The target is an archaeal DUF4258 domain-containing protein from Methanophagales.

Target sequence: MLTETIVDRFNREIRFTRERWDYIVSKRPIMSEYKNQFIDTIKEPELIKTSVYDPEVVLYYKHFKNILGGKYMVTVIKMNTDRFVLTGYISDRIKEGDVIWRKD

Starting antibody Fv, numbered sequentially along each chain: VH: QVQLVQSGAEVKKPGSSVKVSCKASGYSFTGSDMNWVRQAPGQGLEWMGRIKPADGSTDYNGKFKGRVTITADKSTSTAYMELSSLRSEDTAVYYCARLRVAIEALAYWGQGTLVTVSS VL: DIVMTQTPLSLPVTPGEPASISCRSSKSLVKSKDMTALYWYLQKPGQSPQLLIYQASNRASGVPDRFSGSGSGTDFTLKISRVEAEDVGVYYCAQGLELPWTFGGGTKVEIK

A model of the two together, with the target as the first chain:
């Protein structure tokens, strides 16, 4: 429903507002079909990498077979004291950056 | 690149105060906590306190019993640590250290400021 | 405050040989299922501490893979698989679970 925060796998509260979701969908309309996968990627990521451009930005990745025949959901988070979702997208690539966590 | 540049070495008399500065660059100053850690000669590391520059809130190590005051100036991206009622055992190198939120670690350290307290 | 106990206090090593440093906390450092608030630092002579390992087992950026951290709960180990001359200095474990941050007493690693 309205989601102001999501608790990730590391017990961190990530701010995720309706206005931010609407922005993401306005830029990438396909995302409207995968809000549950977007939220799941924050809660249960498979890989977390740093951005090469901003050391406070991290990318949460999770693969889903039911997204366009198998794609990654990518959630981009500003990891500062006001932890919040910046954007998100679907991709068949994993960007460059340092791995800071990987599932098993 | 994150940089923390501290003020220079100081020599102080017992009973006086010292104020050490730490200028941050390479990150948003308000995006994480600034911590202060000291190291007496030949000894280990001792956390003194921290400030959240976004709202100015602080937490202090109770061992210092209100002798420590940590402040921040957002306009200059500079944190300050003031230690009052100095004693000879306060002779130490004082470091600022910045928390990296993504890994919850004190990942960035200043060069250290030697404060010598002697009569 | 959480007490961090580090052994040995001094560790002379021959270059190319392994080294192992133990750290024990007075309280479990597990924050969540996948997060343990245990950190390792190296302070080289005349330098500030530098982060080596975060959250018990993760190498910080630029740290060589000869460094590894292990353990959970209250018992932790830092291993150096083959010590090099540049690895000399004092190693500290630290906990970040609760304020105040607390550090082990240090282990001085030196070439014999």
């Amino acid at each position: 429903m309205l989601t102001e925060t999501i608790v990730d796998r590391f017990n961190r509260e990530i701010r995720f507002t309706r206005e931010r979701w609407d922005y993401i969908v306005s830029k990438r309309p396909i995302m409207s079909e995968y809000k549950n996968q977007f939220i799941d990627t924050i809660k249960e990521p498979e890989l977390i990498k740093t951005s090469v451009y901003d050391p406070e930005v991290v990318l949460y990745y999770k693969h889903f077979k039911n997204i366009l025949g198998g794609k990654y959901m990518v959630t981009v988070i500003k990891m500062n004291t006001d932890r919040f979702v910046l954007t998100g997208y679907i991709s068949d690539r994993i960007k460059e950056g340092d791995v800071i966590w990987r599932k098993d | 690149q994150v940089q923390l540049v501290q003020s220079g070495a100081e020599v102080k008399k017992p009973g006086s105060s010292v104020k050490v500065s730490c200028k941050a660059s390479g990150y948003s100053f308000t995006g994480s906590d600034m911590n202060w850690v000291r190291q007496a000669p030949g000894q280990g590391l001792e956390w003194m306190g921290r400030i959240k520059p976004a709202d100015g809130s602080t937490d202090y190590n109770g061992k210092f019993k209100g002798r420590v005051t940590i402040t921040a100036d957002k306009s200059t991206s500079t944190a300050y640590m003031e230690l009052s009622s100095l004693r000879s055992e306060d002779t130490a190198v004082y470091y600022c250290a910045r928390l990296r939120v993504a890994i919850e670690a004190l990942a960035y350290w200043g060069q250290g400021t030697l404060v010598t307290v002697s009569s | 405050d959480i007490v961090m106990t580090q052994t040995p206090l001094s560790l002379p090593v021959t270059p190319g040989e392994p080294a192992s440093i133990s750290c024990r906390s007075s309280k479990s450092l597990v924050k969540s299922k996948d997060m343990t608030a245990l950190y390792w630092y190296l302070q080289k002579p005349g330098q500030s501490p530098q982060l080596l390992i975060y959250q018990a087992s993760n190498r910080a950026s630029g740290v060589p893979d000869r460094f590894s951290g292990s353990g959970s709960g209250t018992d932790f180990t830092l291993k150096i698989s083959r010590v090099e001359a540049e690895d000399v200095g004092v190693y500290y474990c630290a906990q970040g679970l609760e304020l105040p941050w607390t550090f082990g007493g240090g282990t001085k690693v030196e070439i014999k």

All structures and outcomes here come from computation, not from measurement.

## Mutant 1

Q: Classify VL K33R as affinity-enhancing, affinity-reducing or neutral.

A: Neutral, by prediction. In CDR-L1, the lysine has no steady target contact. Arginine forms a salt bridge with target E44 but sits near the positive target R9, so attraction and repulsion may cancel. The starting Fv remains the working design.

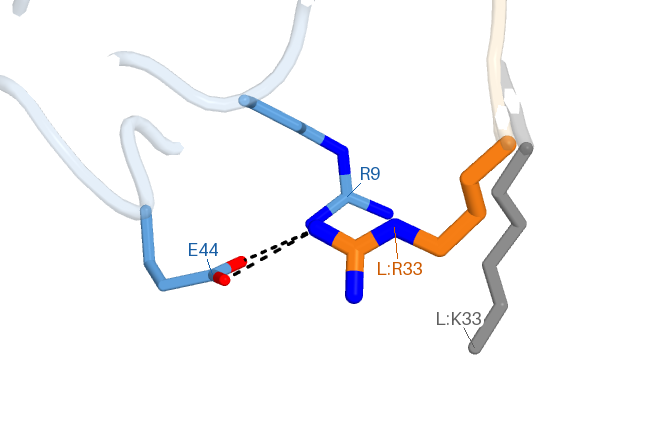
VL K33R is shown with target R9 and E44, with the old side chain gray, the new one orange and target residues blue. In every panel, a dashed line is a polar contact in that particular model; a bond that most other predictions lack is treated as absent in the text.

## Mutant 2

Q: Would dropping VH D33I from the panel mean missing a better binder?

A: No, it is predicted to bind about the same. The CDR-H1 aspartate only grazes target T81, whereas isoleucine rests against it, as VH K52 now does too. Extra packing on this small polar residue seems to add little, and the working design stays.

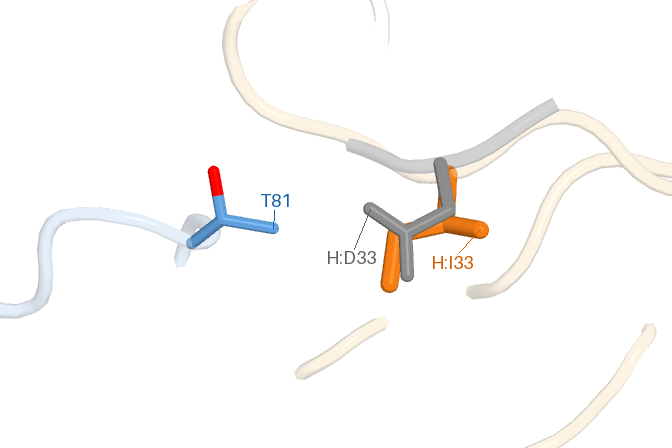
VH D33I is shown with target T81.

## Mutant 3

Q: Rate VH D33N, VH A102F and VL D34S together as positive, negative or null for affinity.

A: Null, the prediction suggests. In CDR-H3, VH F102 keeps alanine's backbone hydrogen bond to target R12 and contact with M79, while also reaching target F10, I48, Y60, I100 and W101. VH R100 gains a hydrogen bond to target T50, and VH E104 a salt bridge with target R12.

However, VH I103 loses target I100, and VL S34 keeps target F10 but gives up the salt bridge to target R9. VH N33, like the aspartate, hardly meets target T81. Gains and losses may balance, and nothing carries forward.

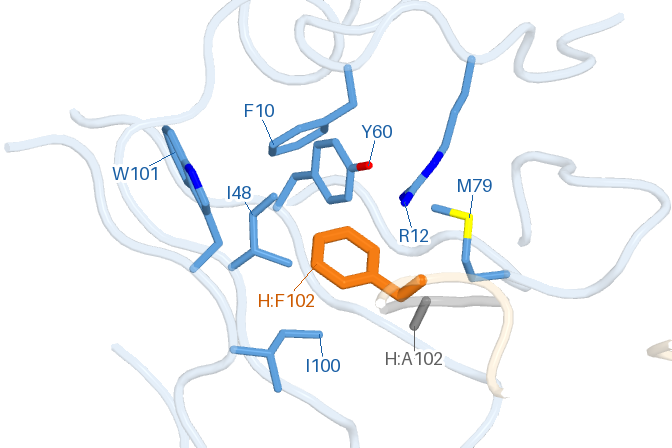
VH A102F is shown with target F10, R12, I48, Y60, M79, I100 and W101.

## Mutant 4

Q: Rank the mutant carrying VH V101L, VH A102E and VL N58W against the working design.

A: The working design is predicted to bind more strongly, and stays. Its VH V101 lies against target M79, N80 and R83, VH A102 touches target M79, and VL N58 in CDR-L2 brushes target I100. The mutant cannot be placed reliably. A charged glutamate beside the nonpolar methionine could be costly, but its effect is not isolated.

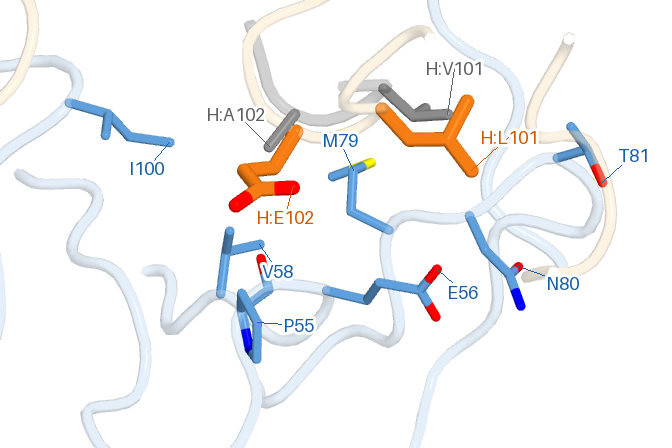
VH A102E and V101L, laid onto the earlier design's pose, are shown with target P55, E56, V58, M79, N80, T81 and I100.

## Mutant 5

Q: Is VH A102V affinity-enhancing, affinity-reducing or neutral?

A: It is predicted to reduce affinity and is set aside. Alanine touches target M79 and bonds through its backbone to target R12; with valine, no dependable binding arrangement emerges. Size alone is a doubtful explanation, since phenylalanine fits in mutant 3. Valine's branching right next to the backbone may distort the loop.

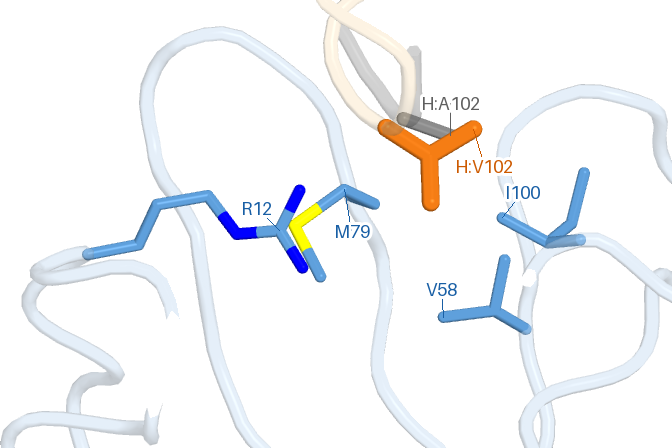
VH A102V is shown with target R12, V58, M79 and I100.

## Mutant 6

Q: If I drop the mutant with VH R98P, VH I103F and VL D34N, do I miss a better binder?

A: No, drop it; predicted binding declines sharply. In the working design's CDR-H3, VH R98 pairs with target E56 and VH I103 rests on target I100, while VL D34 pairs with target R9 and touches F10. The mutant's placement is uncertain. It removes the charges behind both salt bridges, and proline may bend CDR-H3, but the causes cannot be separated.

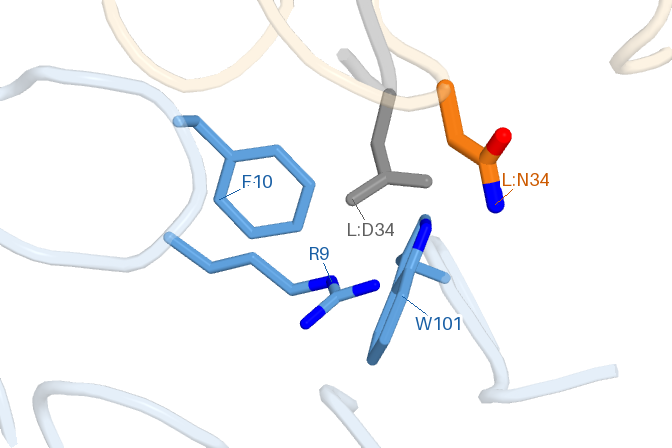
VL D34N, laid onto the earlier design's pose, is shown with target R9, F10 and W101.

## Mutant 7

Q: Is the combination of VH G31L, VH R100N and VL S61R positive, negative or null for affinity?

A: Strongly negative, as modelled, so it is discarded. Each original residue makes a hydrogen bond: the VH G31 backbone in CDR-H1 to that of target T81, VH R100 in CDR-H3 to the target P55 backbone, and VL S61 in CDR-L2 to target D98. Any of these could be disrupted, but there is no trustworthy mutant structure to say which.

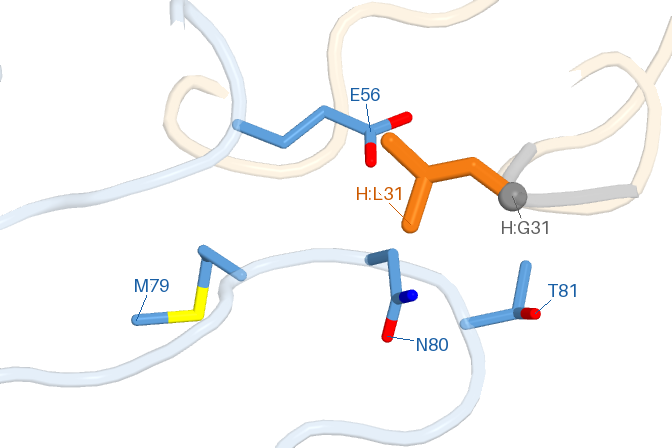
VH G31L, laid onto the earlier design's pose, is shown with target E56, M79, N80 and T81.

## Mutant 8

Q: Which binds more strongly, VH R100V or the working design?

A: The working design, by a wide predicted margin, so it stays. Arginine reaches the backbone of target P55 with a hydrogen bond that valine's short, nonpolar side chain cannot make. The mutant has no convincing fit, suggesting that this reach helps anchor CDR-H3. Losing it may also contribute to the result for mutant 7.

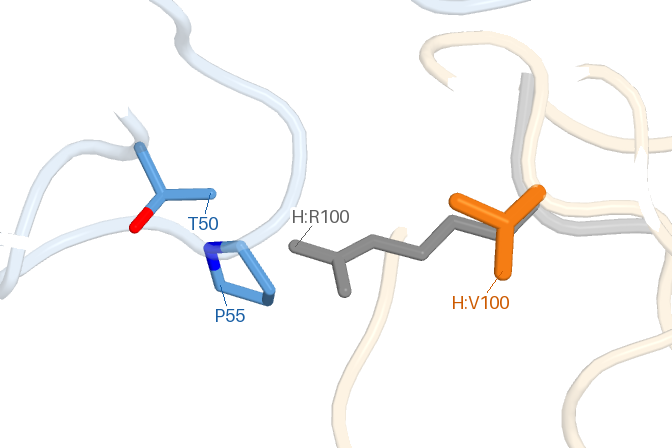
VH R100V is shown with target T50 and P55.

## Mutant 9

Q: Classify VH A102Y with VL N58F as affinity-enhancing, affinity-reducing or neutral.

A: Strongly affinity-reducing in the prediction, so neither is kept. Rings replace the alanine against target M79 and the asparagine grazing target I100, and the new contacts are unresolved. Tyrosine's hydroxyl may suit the largely nonpolar patch poorly, or an aromatic at VL 58, also present in mutant 4, may be responsible.

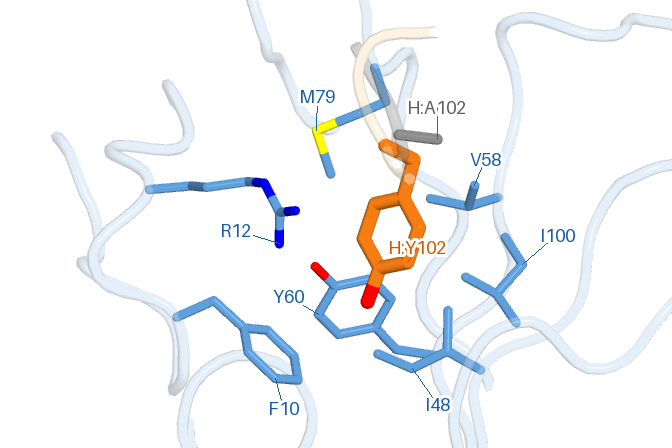
VH A102Y is shown with target F10, R12, I48, V58, Y60, M79 and I100.

## Mutant 10

Q: Would leaving out the pair VH R98K and VL Y54F mean missing a better binder?

A: Yes, keep it; it is predicted to bind better. Lysine preserves the salt bridge with target E56. At framework position VL 54, removing the hydroxyl trades a hydrogen bond to the target I100 backbone for packing against that residue. The backbones of VH V101 and A102 now bond to target E56, and VH E104 pairs with target R83, suggesting a better seated CDR-H3. Both substitutions enter the working design, their separate effects unresolved by this mutant.

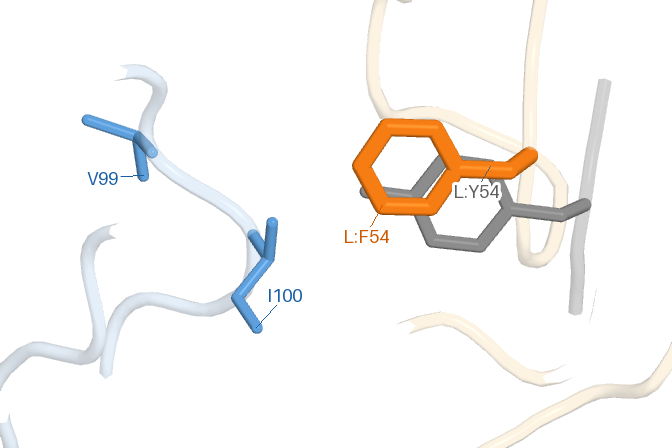
VL Y54F is shown with target V99 and I100.

## Mutant 11

Q: Rate VH K98R as positive, negative or null for affinity.

A: Negative, as computed. Arginine still pairs with target E56, but the backbone bonds from VH V101 and A102 to that glutamate vanish, as does the bridge from VH E104 to target R83. Because VL F54 is unchanged, this isolates a benefit of lysine, whose smaller tip may let the loop close around the glutamate. VH K98 stays.

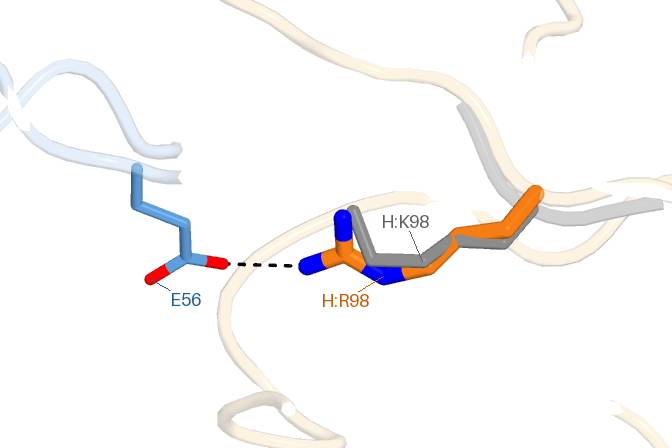
VH K98R is shown with target E56.

## Mutant 12

Q: Rank VH S32Y against the working design: which binds more strongly?

A: The mutant is predicted to be stronger. In CDR-H1, serine scarcely reaches target T81. Tyrosine lies against target E56 and N80 and hydrogen-bonds to the target M79 backbone, while VH R100 gains packing against target E56. The long aromatic side chain plausibly spans a gap that serine leaves open. VH Y32 joins the working design.

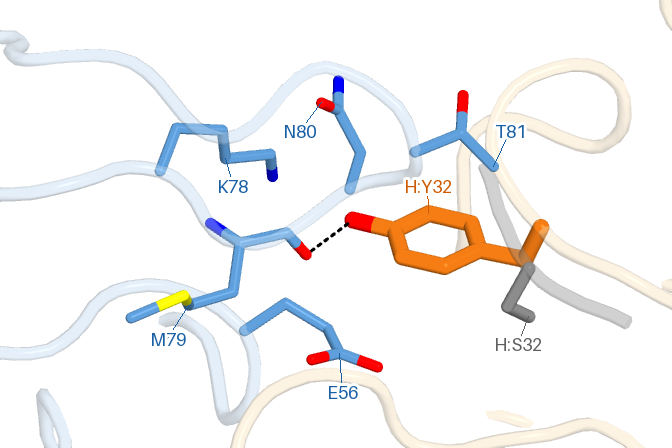
VH S32Y is shown with target E56, K78, M79, N80 and T81.

## Mutant 13

Q: Is VH V101I with VH E104Y affinity-enhancing, affinity-reducing or neutral?

A: Affinity-reducing, by prediction. Isoleucine retains valine's contacts with target E56, M79 and N80 and adds T81, and VH A102 gains packing on target E56. Tyrosine, however, forfeits the salt bridge to target R83 and finds no steady partner. VL D34 also loses target F10, and VL S61 loses target D98. The missing charge pair is a plausible but unproven cause. Neither substitution is kept.

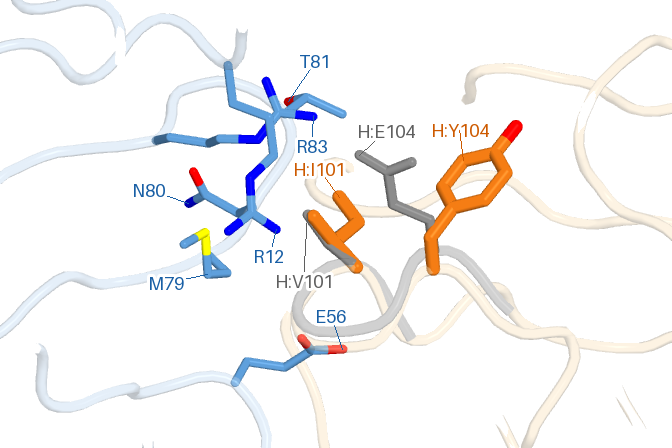
VH V101I and E104Y are shown with target R12, E56, M79, N80, T81 and R83.

## Mutant 14

Q: If I drop the mutant with VL V30L, VL K33R and VL A56V, do I miss a better binder?

A: Yes; predicted binding improves, and all three enter the working design. VL R33, like lysine, sits near the positive target R9, but now packs against it and pairs with target E44. VL 30 in CDR-L1 and VL 56 in CDR-L2 make no lasting target contact before or after. VL D34 lets go of target F10, and VL S61 of target D98. Since VL K33R alone is neutral in the starting Fv, the contacts do not fully explain the gain.

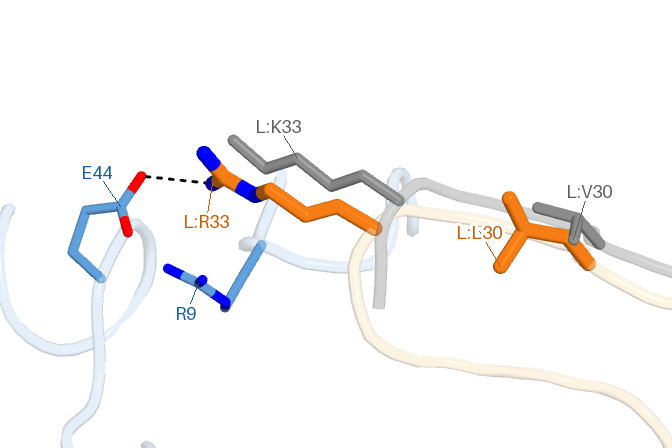
VL K33R and V30L are shown with target R9 and E44.

## Mutant 15

Q: Is VH Y32S positive, negative or null for affinity?

A: Negative, as modelled. Serine gives up the packing against target E56 and N80 and the hydrogen bond to target M79, leaving a glancing contact with target T81. This agrees with mutant 12, and tyrosine stays.

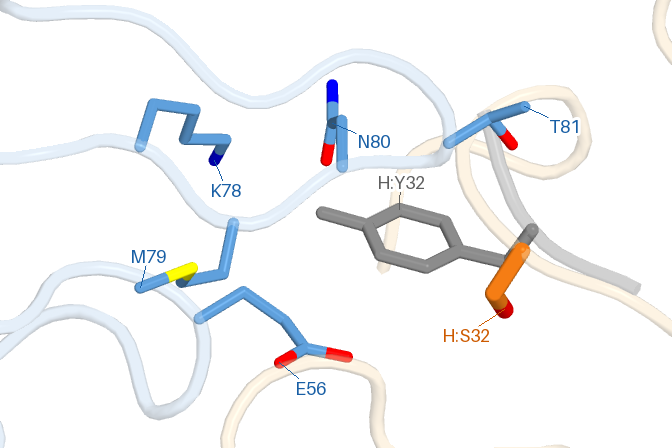
VH Y32S is shown with target E56, K78, M79, N80 and T81.

## Mutant 16

Q: Rank the mutant carrying VH V101N, VH A102G and VL D34P against the working design.

A: The working design is predicted to bind far more strongly, and is retained. Its VH V101 and A102 cover target M79 and bond through their backbones to target E56, while VL D34 pairs with target R9 and touches W101. The mutant cannot be positioned with confidence. Lost nonpolar surface, lost charge and altered loop flexibility could all contribute.

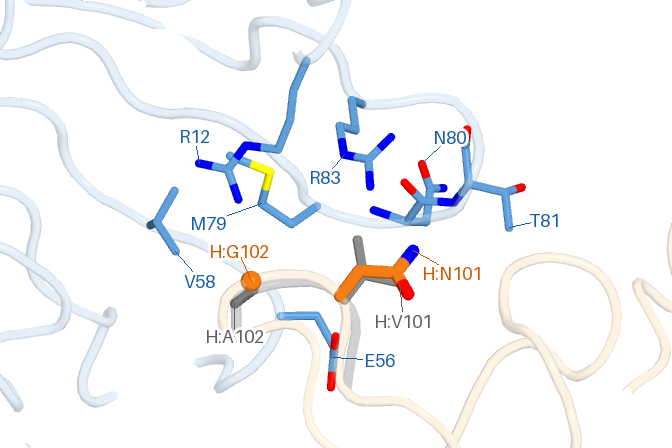
VH V101N and A102G are shown with target R12, E56, V58, M79, N80, T81 and R83.

## What the predictions favor

The best design carries VH S32Y and R98K with VL V30L, K33R, Y54F and A56V. It is predicted to bind far better than the starting Fv, with a confidently modelled interface.

Final sequence: VH: QVQLVQSGAEVKKPGSSVKVSCKASGYSFTGYDMNWVRQAPGQGLEWMGRIKPADGSTDYNGKFKGRVTITADKSTSTAYMELSSLRSEDTAVYYCAKLRVAIEALAYWGQGTLVTVSS VL: DIVMTQTPLSLPVTPGEPASISCRSSKSLLKSRDMTALYWYLQKPGQSPQLLIFQVSNRASGVPDRFSGSGSGTDFTLKISRVEAEDVGVYYCAQGLELPWTFGGGTKVEIK

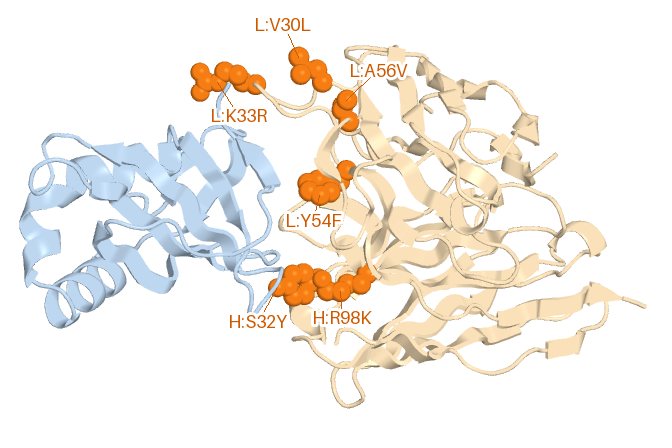
The final complex is shown with the target pale blue, the binder pale orange and side chains that differ from the start as orange spheres.

The predictions favor a CDR-H3 gathered around target E56 and M79. That means lysine rather than arginine at VH 98, arginine at VH 100 to reach target P55, and compact nonpolar residues at VH 101 and 102 whose backbones bond to target E56. Acidic VH E104 pairs with target R12 and R83. In CDR-H1, tyrosine at VH 32 supplies packing and a hydrogen bond, beside the backbone bond from VH G31 to target T81.

Around this core, nonpolar VH I103 and VL F54 cover target I100, and VL S32 and M35 meet target F10. CDR-L1 offers complementary charges, VL R33 for target E44 and VL D34 for target R9.

The clearest choices to avoid, each predicted to weaken binding on its own, are serine at VH 32, arginine at VH 98 and valine at VH 100 or 102. Removing the charge at VH 98 or 104, or placing an aromatic at VL 58, also looks unfavorable, though that evidence comes only from combined substitutions.